The starting design is a 120-residue nanobody against a BrnT family toxin from Pseudomonadota.

Target sequence: MGEKIAGFDWDEGNWPKCGKHGVSLDEIEQVLRHMTFRIPDPNPGETRYRTAGRAPDGRIVFIVYTHRERDGYIYLRLISARHMHDKEVRAYEQIEKAMAKPADG

Starting design: QVQLQESGGGLVQAGGSLRLSCAASGSDILALIMGWYRQAPGKQRELVAHSNLQGNTKYADSVKGRFTISRDNAKNTVYLQMNSLKPEDTAVYYCNALIVDADLFPSNYWGQGTQVTVSS

The predicted pose of the binder on its target:
Amino acid sequence: MGEKIAGFDWDEGNWPKCGKHGVSLDEIEQVLRHMTFRIPDPNPGETRYRTAGRAPDGRIVFIVYTHRERDGYIYLRLISARHMHDKEVRAYEQIEKAMAKPADG
Amino acid sequence: QVQLQESGGGLVQAGGSLRLSCAASGSDILALIMGWYRQAPGKQRELVAHSNLQGNTKYADSVKGRFTISRDNAKNTVYLQMNSLKPEDTAVYYCNALIVDADLFPSNYWGQGTQVTVSS
């Protein structure tokens, strides 16, 4: 079972501000709902994470987010979202290849 | 630096059950795939079961219906419930995790293995 998300935490502190790089709210939520990996994003003030995923148009969205807990449930709060640059796309394609191929040992 | 620690192996009679655990430590990372492989003497290491972050699972045909993989992402831990064990299940069982580092580079990590021995 993957990470259990009760929903998303949106307010005027992060939206429309986080839409400034042209990634739609729908694309962000789709990528986060189908998250395939999570790594730490360094930040002194709170725990943040990085992830990425392929949007329906084929472009790869790079996301920084954090958790918010409300009433015992975890909500995802977007910090930033953008499409990947070419160098990052090449790295992400290696992730896709690794996921498609079983470990040989 | 990521380390995988297996536990739960041992000696059991045929028909019995064991539950293997594997915890990933050393980072606040969720692996793309976590799973179990096994290697019996004189054989190649083979996939037993794996699970991705979305909860999709895959099993070797020889263990379907008897083994169940599960993940606890809050603990970054994967489990293998092994029921109806047969002598043919005797092997060293290895935990495996496919993990993306800070540079987006995917790598496989392996535990040291835990012995499972099924006597008749």

All structures and outcomes here are computed predictions, with no experiment to confirm them. Residues are numbered sequentially along each chain, not by an antibody scheme.

The binder's CDR1 lies along target residues Phe37 to Pro40, with its Asp28 forming a salt bridge to target Arg38. CDR2 meets target His34 to Phe37, and CDR3 sets nonpolar side chains against target Phe37, Ile39 and the helix spanning Ala91 to Met99.

## Variant 1: position 103

Glycine goes in place of CDR3's Asp103, which only grazes target Ala91. As long as this change is included, the binder is predicted to outbind the starting design, so it is kept.

Gly103 brushes target Arg50, and the pose shifts. Binder Leu30 gains packing on target Phe37 and Ile39, while the salt bridge and backbone hydrogen bond to target Arg38 disappear. Glycine's flexibility may help the binder settle differently.

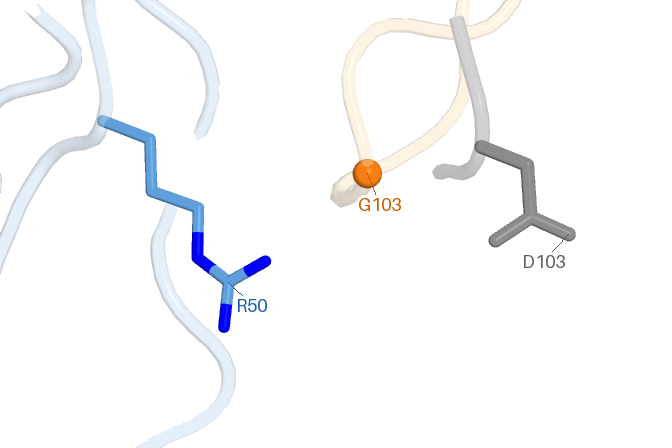
Glycine in place of Asp103 near target Arg50, with the old binder laid onto the new pose, the old residue gray, the new orange and the target blue. Throughout, dashed lines are the polar contacts of just the one model drawn; the text goes by what most predictions agree on, which may be fewer bonds.

## Variant 2: positions 30 and 103

Isoleucine goes in place of CDR1's Leu30, which rests on target Phe37 and Ile39, and leucine in place of Gly103, near target Arg50. Given both, the binder is predicted to bind far worse than the best design so far.

Ile30 keeps only target Ile39, and Leu103 gains nothing. Lost packing or lost flexibility could be responsible.

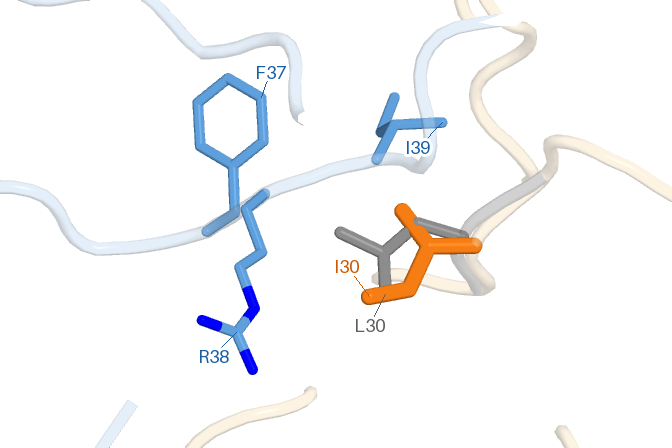
Isoleucine in place of Leu30, with target Phe37, Arg38 and Ile39.

## Variant 3: position 33

This variant has phenylalanine in place of CDR1's Ile33, which sits against target Ala98. Per the model, the change probably impairs recognition.

Phe33 finds no stable contact, and binder Asn52 loses its hydrogen bond to the backbone of target Ala98. The ring may be too bulky to let the helix sit close.

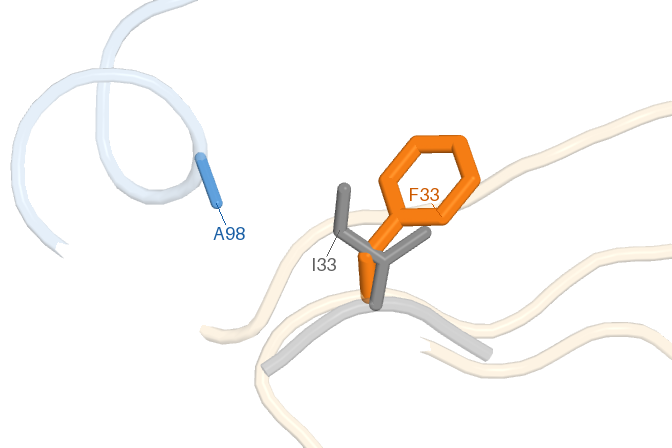
Phenylalanine in place of Ile33, with target Ala98.

## Variant 4: positions 28 and 31

CDR1 takes phenylalanine in place of Asp28, which skims target Ile39, Pro40 and Pro42, and proline in place of Ala31, which has no steady partner. Against the target, the pair makes for a better predicted binder and is carried forward.

Phe28 lies against target Pro40, Asp41 and Pro42, plausibly because aromatic rings pack well on prolines. Pro31 makes no lasting contact but may stiffen the loop, so either change could contribute.

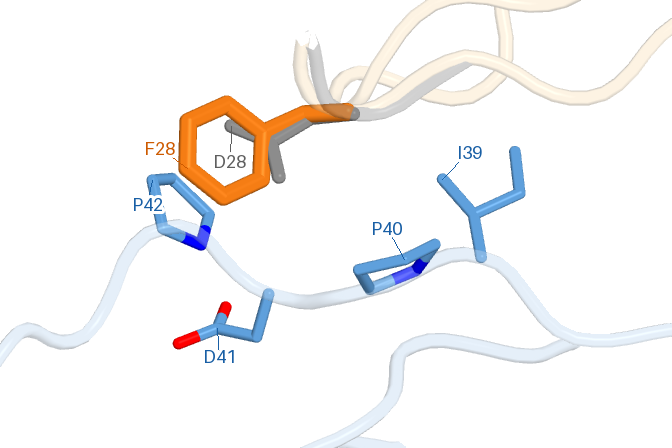
Phenylalanine in place of Asp28, with target Ile39 to Pro42.

## Variant 5: positions 56, 102 and 106

Leucine goes in place of CDR2's Asn56, which touches target Lys101 and Pro102. CDR3 takes glycine in place of Ala102, which meets target Pro42 and Arg50, and leucine in place of Pro106, which rests on target Ala91 and Gln94. With these installed, the binder is expected to prove far inferior.

No reliable pose emerges. Both CDR3 changes could loosen that loop.

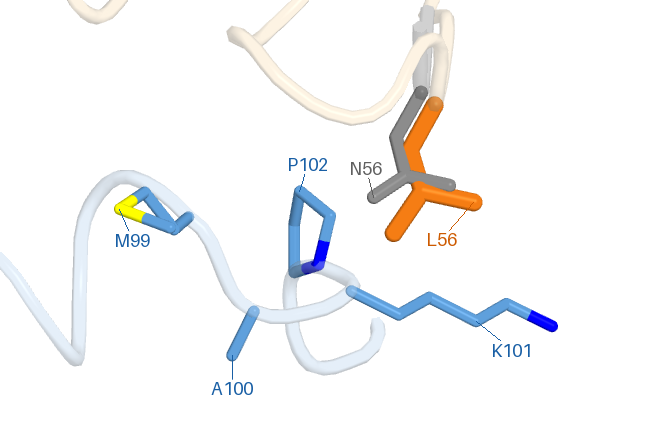
Leucine in place of Asn56, with target Met99 to Pro102.

## Variant 6: position 106

The sole change is phenylalanine in place of Pro106, CDR3's contact with target Ala91 and Gln94. Carrying it, the binder is predicted to be much weaker than the best design so far.

The model cannot place it with confidence. Proline's compact ring and constrained backbone may both matter against this helix.

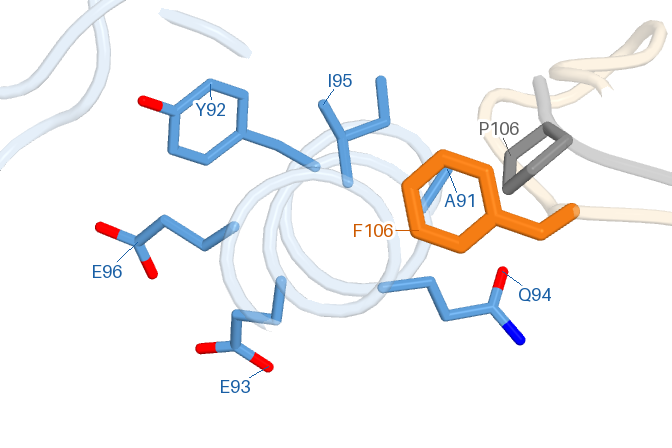
Phenylalanine in place of Pro106, laid onto the earlier pose beside target Ala91 to Glu96.

## Variant 7: positions 52 and 105

Threonine goes in place of CDR2's Asn52, which hydrogen-bonds to the target backbone at Ala98, Met99 and Ala100. Histidine goes in place of CDR3's Phe105, which covers target Lys87, Glu88 and Ala91. As long as both are included, the binder is predicted to underperform the best design so far.

Thr52 merely grazes target Ala98, and His105 target Ala91. Threonine probably cannot reproduce the amide's hydrogen bonds, and histidine offers less nonpolar surface.

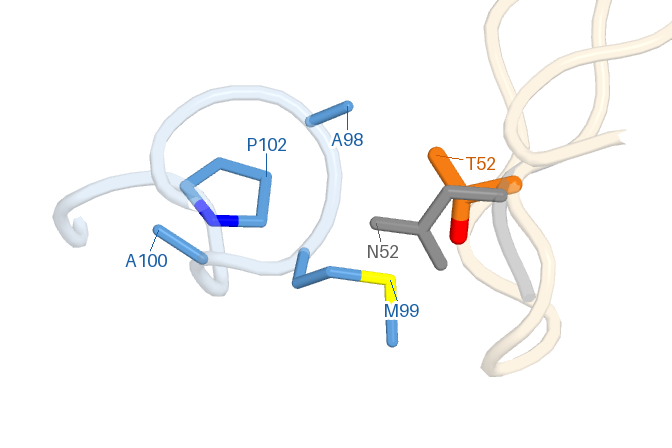
Threonine in place of Asn52, with target Ala98, Met99, Ala100 and Pro102.

## Variant 8: positions 98 and 105

CDR3 takes glutamate in place of Leu98, which brushes target Ala98, and serine in place of Phe105, which lies on target Lys87, Glu88 and Ala91. Given these, the binder is predicted to bind worse than the best design so far.

Both new residues touch the target only lightly, though binder His50 gains packing on target Pro102. Losing the ring is a plausible cost, as is the added charge.

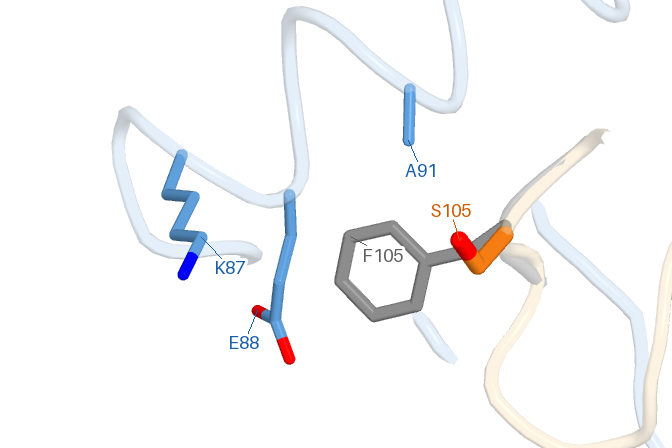
Serine in place of Phe105, with target Lys87, Glu88 and Ala91.

## Variant 9: position 29

Tyrosine goes in place of CDR1's Ile29, which lightly touches target Ile39 and Pro40. Per the model, this probably impairs recognition severely.

Tyr29 packs more fully against both residues, so the contacts do not explain the result.

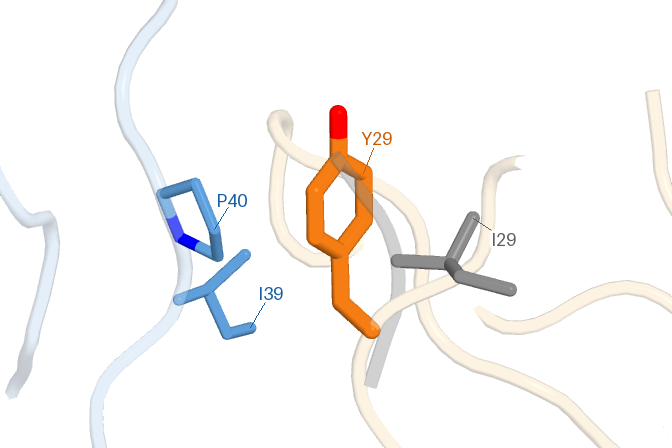
Tyrosine in place of Ile29, with target Ile39 and Pro40.

## Variant 10: positions 30, 100 and 105

The binder takes glutamine in place of Leu30, tyrosine in place of Val100 and valine in place of Phe105. Leu30 contacts target Phe37 and Ile39, Val100 target Ile39 and Ile95, and Phe105 the target helix around Glu88. Together the changes make for a far worse predicted binder.

No dependable pose is found. Altering polarity or size at three nonpolar contacts may spoil the fit.

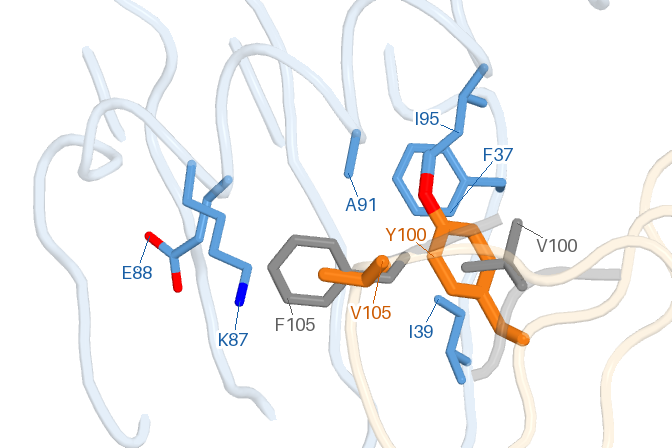
Tyrosine in place of Val100 and valine in place of Phe105, with target Phe37, Ile39, Lys87, Glu88, Ala91 and Ile95.

## Variant 11: positions 32, 54 and 101

Arginine goes in place of CDR1's Leu32, which meets target Ile95 and Ala98, lysine in place of CDR2's Gln54, on target Met99, and serine in place of CDR3's Asp101, which skims target Ile39. With these installed, the binder is expected to prove far inferior.

Its placement is uncertain. Two new positive charges facing nonpolar residues are a possible cause.

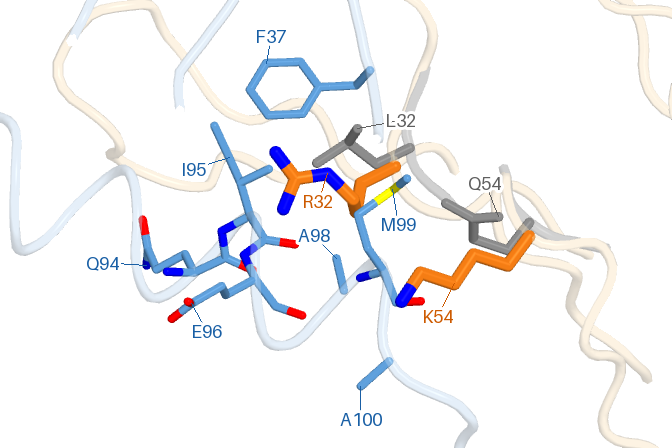
Arginine in place of Leu32 and lysine in place of Gln54, laid onto the earlier pose near target Phe37, Ile95, Ala98 and Met99.

## Variant 12: positions 30, 104 and 105

The binder takes aspartate in place of Leu30, phenylalanine in place of Leu104 and leucine in place of Phe105. Both original leucines contact target Phe37 and Ile39, Leu104 also reaches target Phe62, and Phe105 lies on the helix. Carrying these changes, the binder is predicted to be much weaker than the best design so far.

Phe104 adds target Thr51, Ala52, Met84 and Ile95, but Asp30 and Leu105 make only glancing contact. Binder Phe28 loses its packing while its neighbour Ile29 gains some. The losses seem to outweigh the gains.

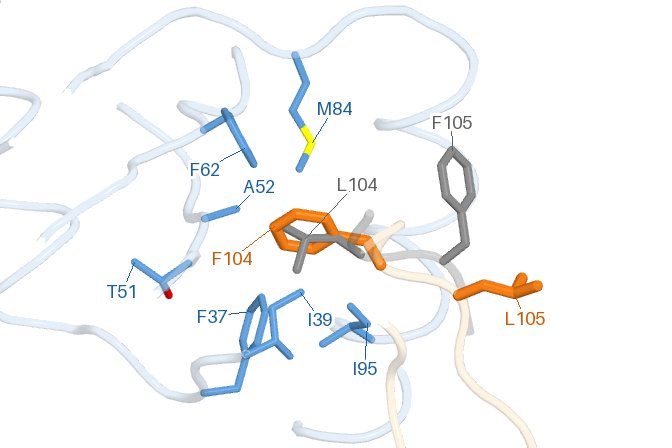
Phenylalanine in place of Leu104 and leucine in place of Phe105, with target residues including Phe37, Phe62 and Met84.

## Variant 13: positions 56, 100 and 103

Tyrosine goes in place of CDR2's Asn56, on target Lys101 and Pro102. CDR3 takes leucine in place of Val100, on target Ile39 and Ile95, and aspartate in place of Gly103, which brushes target Arg50. As long as these are included, the binder is predicted to outbind the best design so far, and all three are kept.

Tyr56 extends its packing to target Ala100, Leu100 meets target Phe37 and Ile95, and Asp103 forms a salt bridge with target Arg50. Aspartate lacked that partner at the start, so its value may depend on the pose. No single change can be credited.

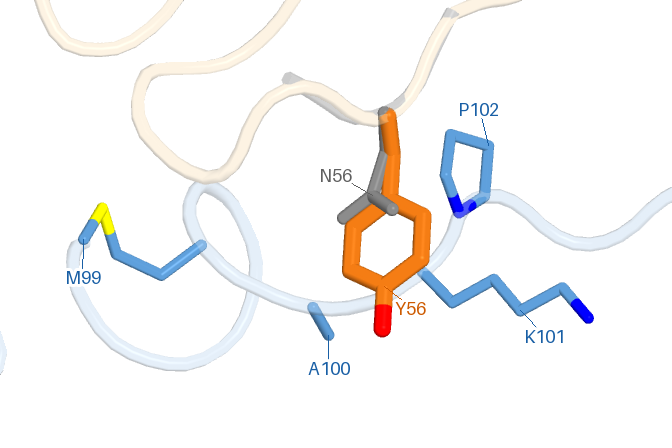
Tyrosine in place of Asn56, with target Met99 to Pro102.

## Variant 14: positions 28, 101 and 104

The binder takes glycine in place of Phe28, on target Pro40 to Pro42, threonine in place of Asp101, near target Ile39, and serine in place of Leu104, on target Phe37 and Phe62. Given these, it is expected to bind far worse.

Gly28 and Thr101 only skim the target, and Ser104 has no stable contact. Removing two hydrophobic anchors is the likely cost.

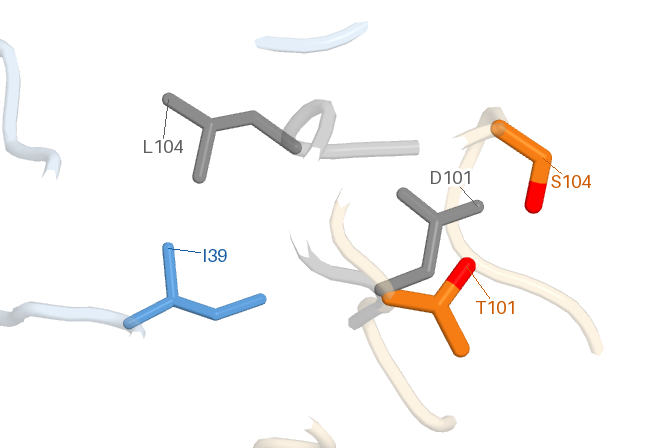
Serine in place of Leu104 and threonine in place of Asp101 near target Ile39, with the old binder laid onto the new pose.

## Variant 15: positions 29 and 105

Proline goes in place of CDR1's Ile29, which grazes target Ile39, and leucine in place of CDR3's Phe105, on target Lys87, Glu88 and Ala91. Per the model, the pair probably impairs recognition.

Pro29 has no steady contact, Leu105 just brushes target Ala91, and binder Phe28 and Ala102 both leave target Pro42. Proline may distort CDR1, while leucine appears to cover the helix less well.

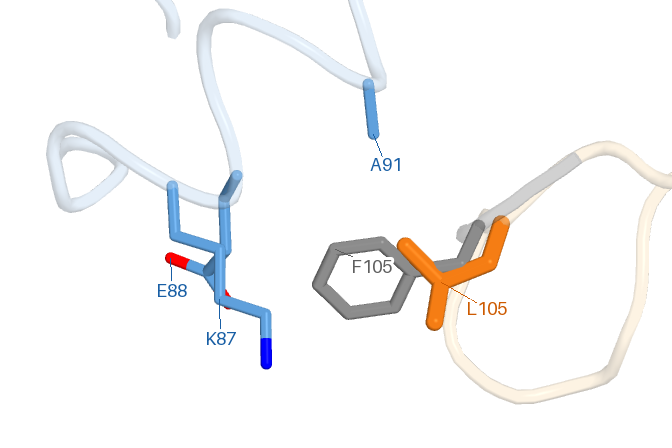
Leucine in place of Phe105, with target Lys87, Glu88 and Ala91.

## Variant 16: position 100

Arginine goes in place of CDR3's Leu100, which sits against target Phe37 and Ile95. This makes for a far worse predicted binder.

No trustworthy pose results, plausibly because this nonpolar site cannot accommodate a long, charged side chain.

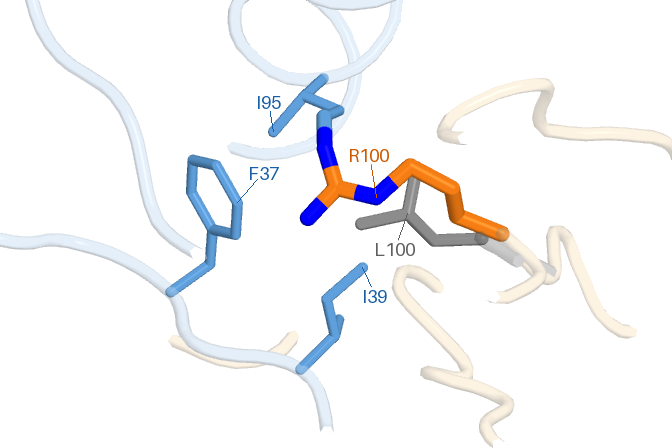
Arginine in place of Leu100, with target Phe37, Ile39 and Ile95.

## Variant 17: position 54

Threonine goes in place of CDR2's Gln54, which rests on target Met99. With it installed, the binder is expected to prove about equivalent, and the change is not kept.

Thr54 retains the packing and adds a hydrogen bond to that methionine's backbone, which may do little more than replace a bond to water.

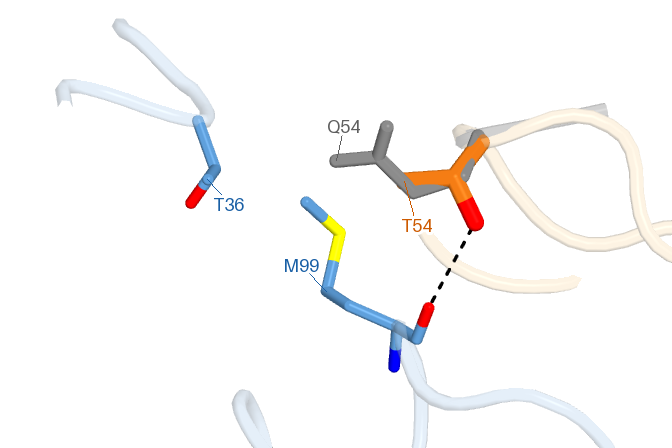
Threonine in place of Gln54, with target Thr36 and Met99.

## The best design and what the target wants

Variant 13 is the best overall, with a confidently modelled interface and far better predicted binding than the start. It carries Phe28, Pro31, Tyr56 and Leu100, with position 103 back at aspartate.

Final design: QVQLQESGGGLVQAGGSLRLSCAASGSFILPLIMGWYRQAPGKQRELVAHSNLQGYTKYADSVKGRFTISRDNAKNTVYLQMNSLKPEDTAVYYCNALILDADLFPSNYWGQGTQVTVSS

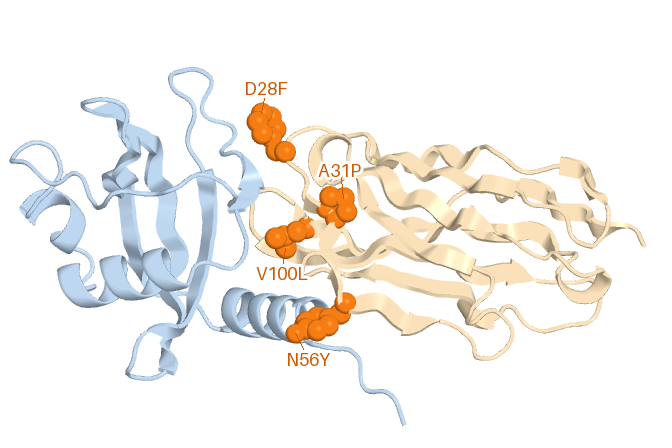
The final complex, with the target pale blue, the binder pale orange and side chains that differ from the start as orange spheres.

The predictions favor a largely hydrophobic interface. Binder leucines at 30, 32, 100 and 104 cover the target surface formed by Phe37, Ile39, Phe62 and Ile95. Aromatic side chains flank them: Phe28 on target Pro40 to Pro42, Phe105 on target Lys87, Glu88 and Ala91, and Tyr56 on target Ala100 to Pro102. The favored polar residues have definite partners, with binder Asn52 bonding to the target backbone and binder Asp103 pairing with target Arg50. Most of these preferences rest on changes made in groups.

Single changes argue most clearly against aromatic rings at binder positions 29, 33 and 106, and against arginine at 100. Every variant that replaces Leu30 or Phe105 is also predicted to fare worse, though always alongside other changes. Position 54 tolerates threonine, and added contact alone does not reliably improve predicted binding.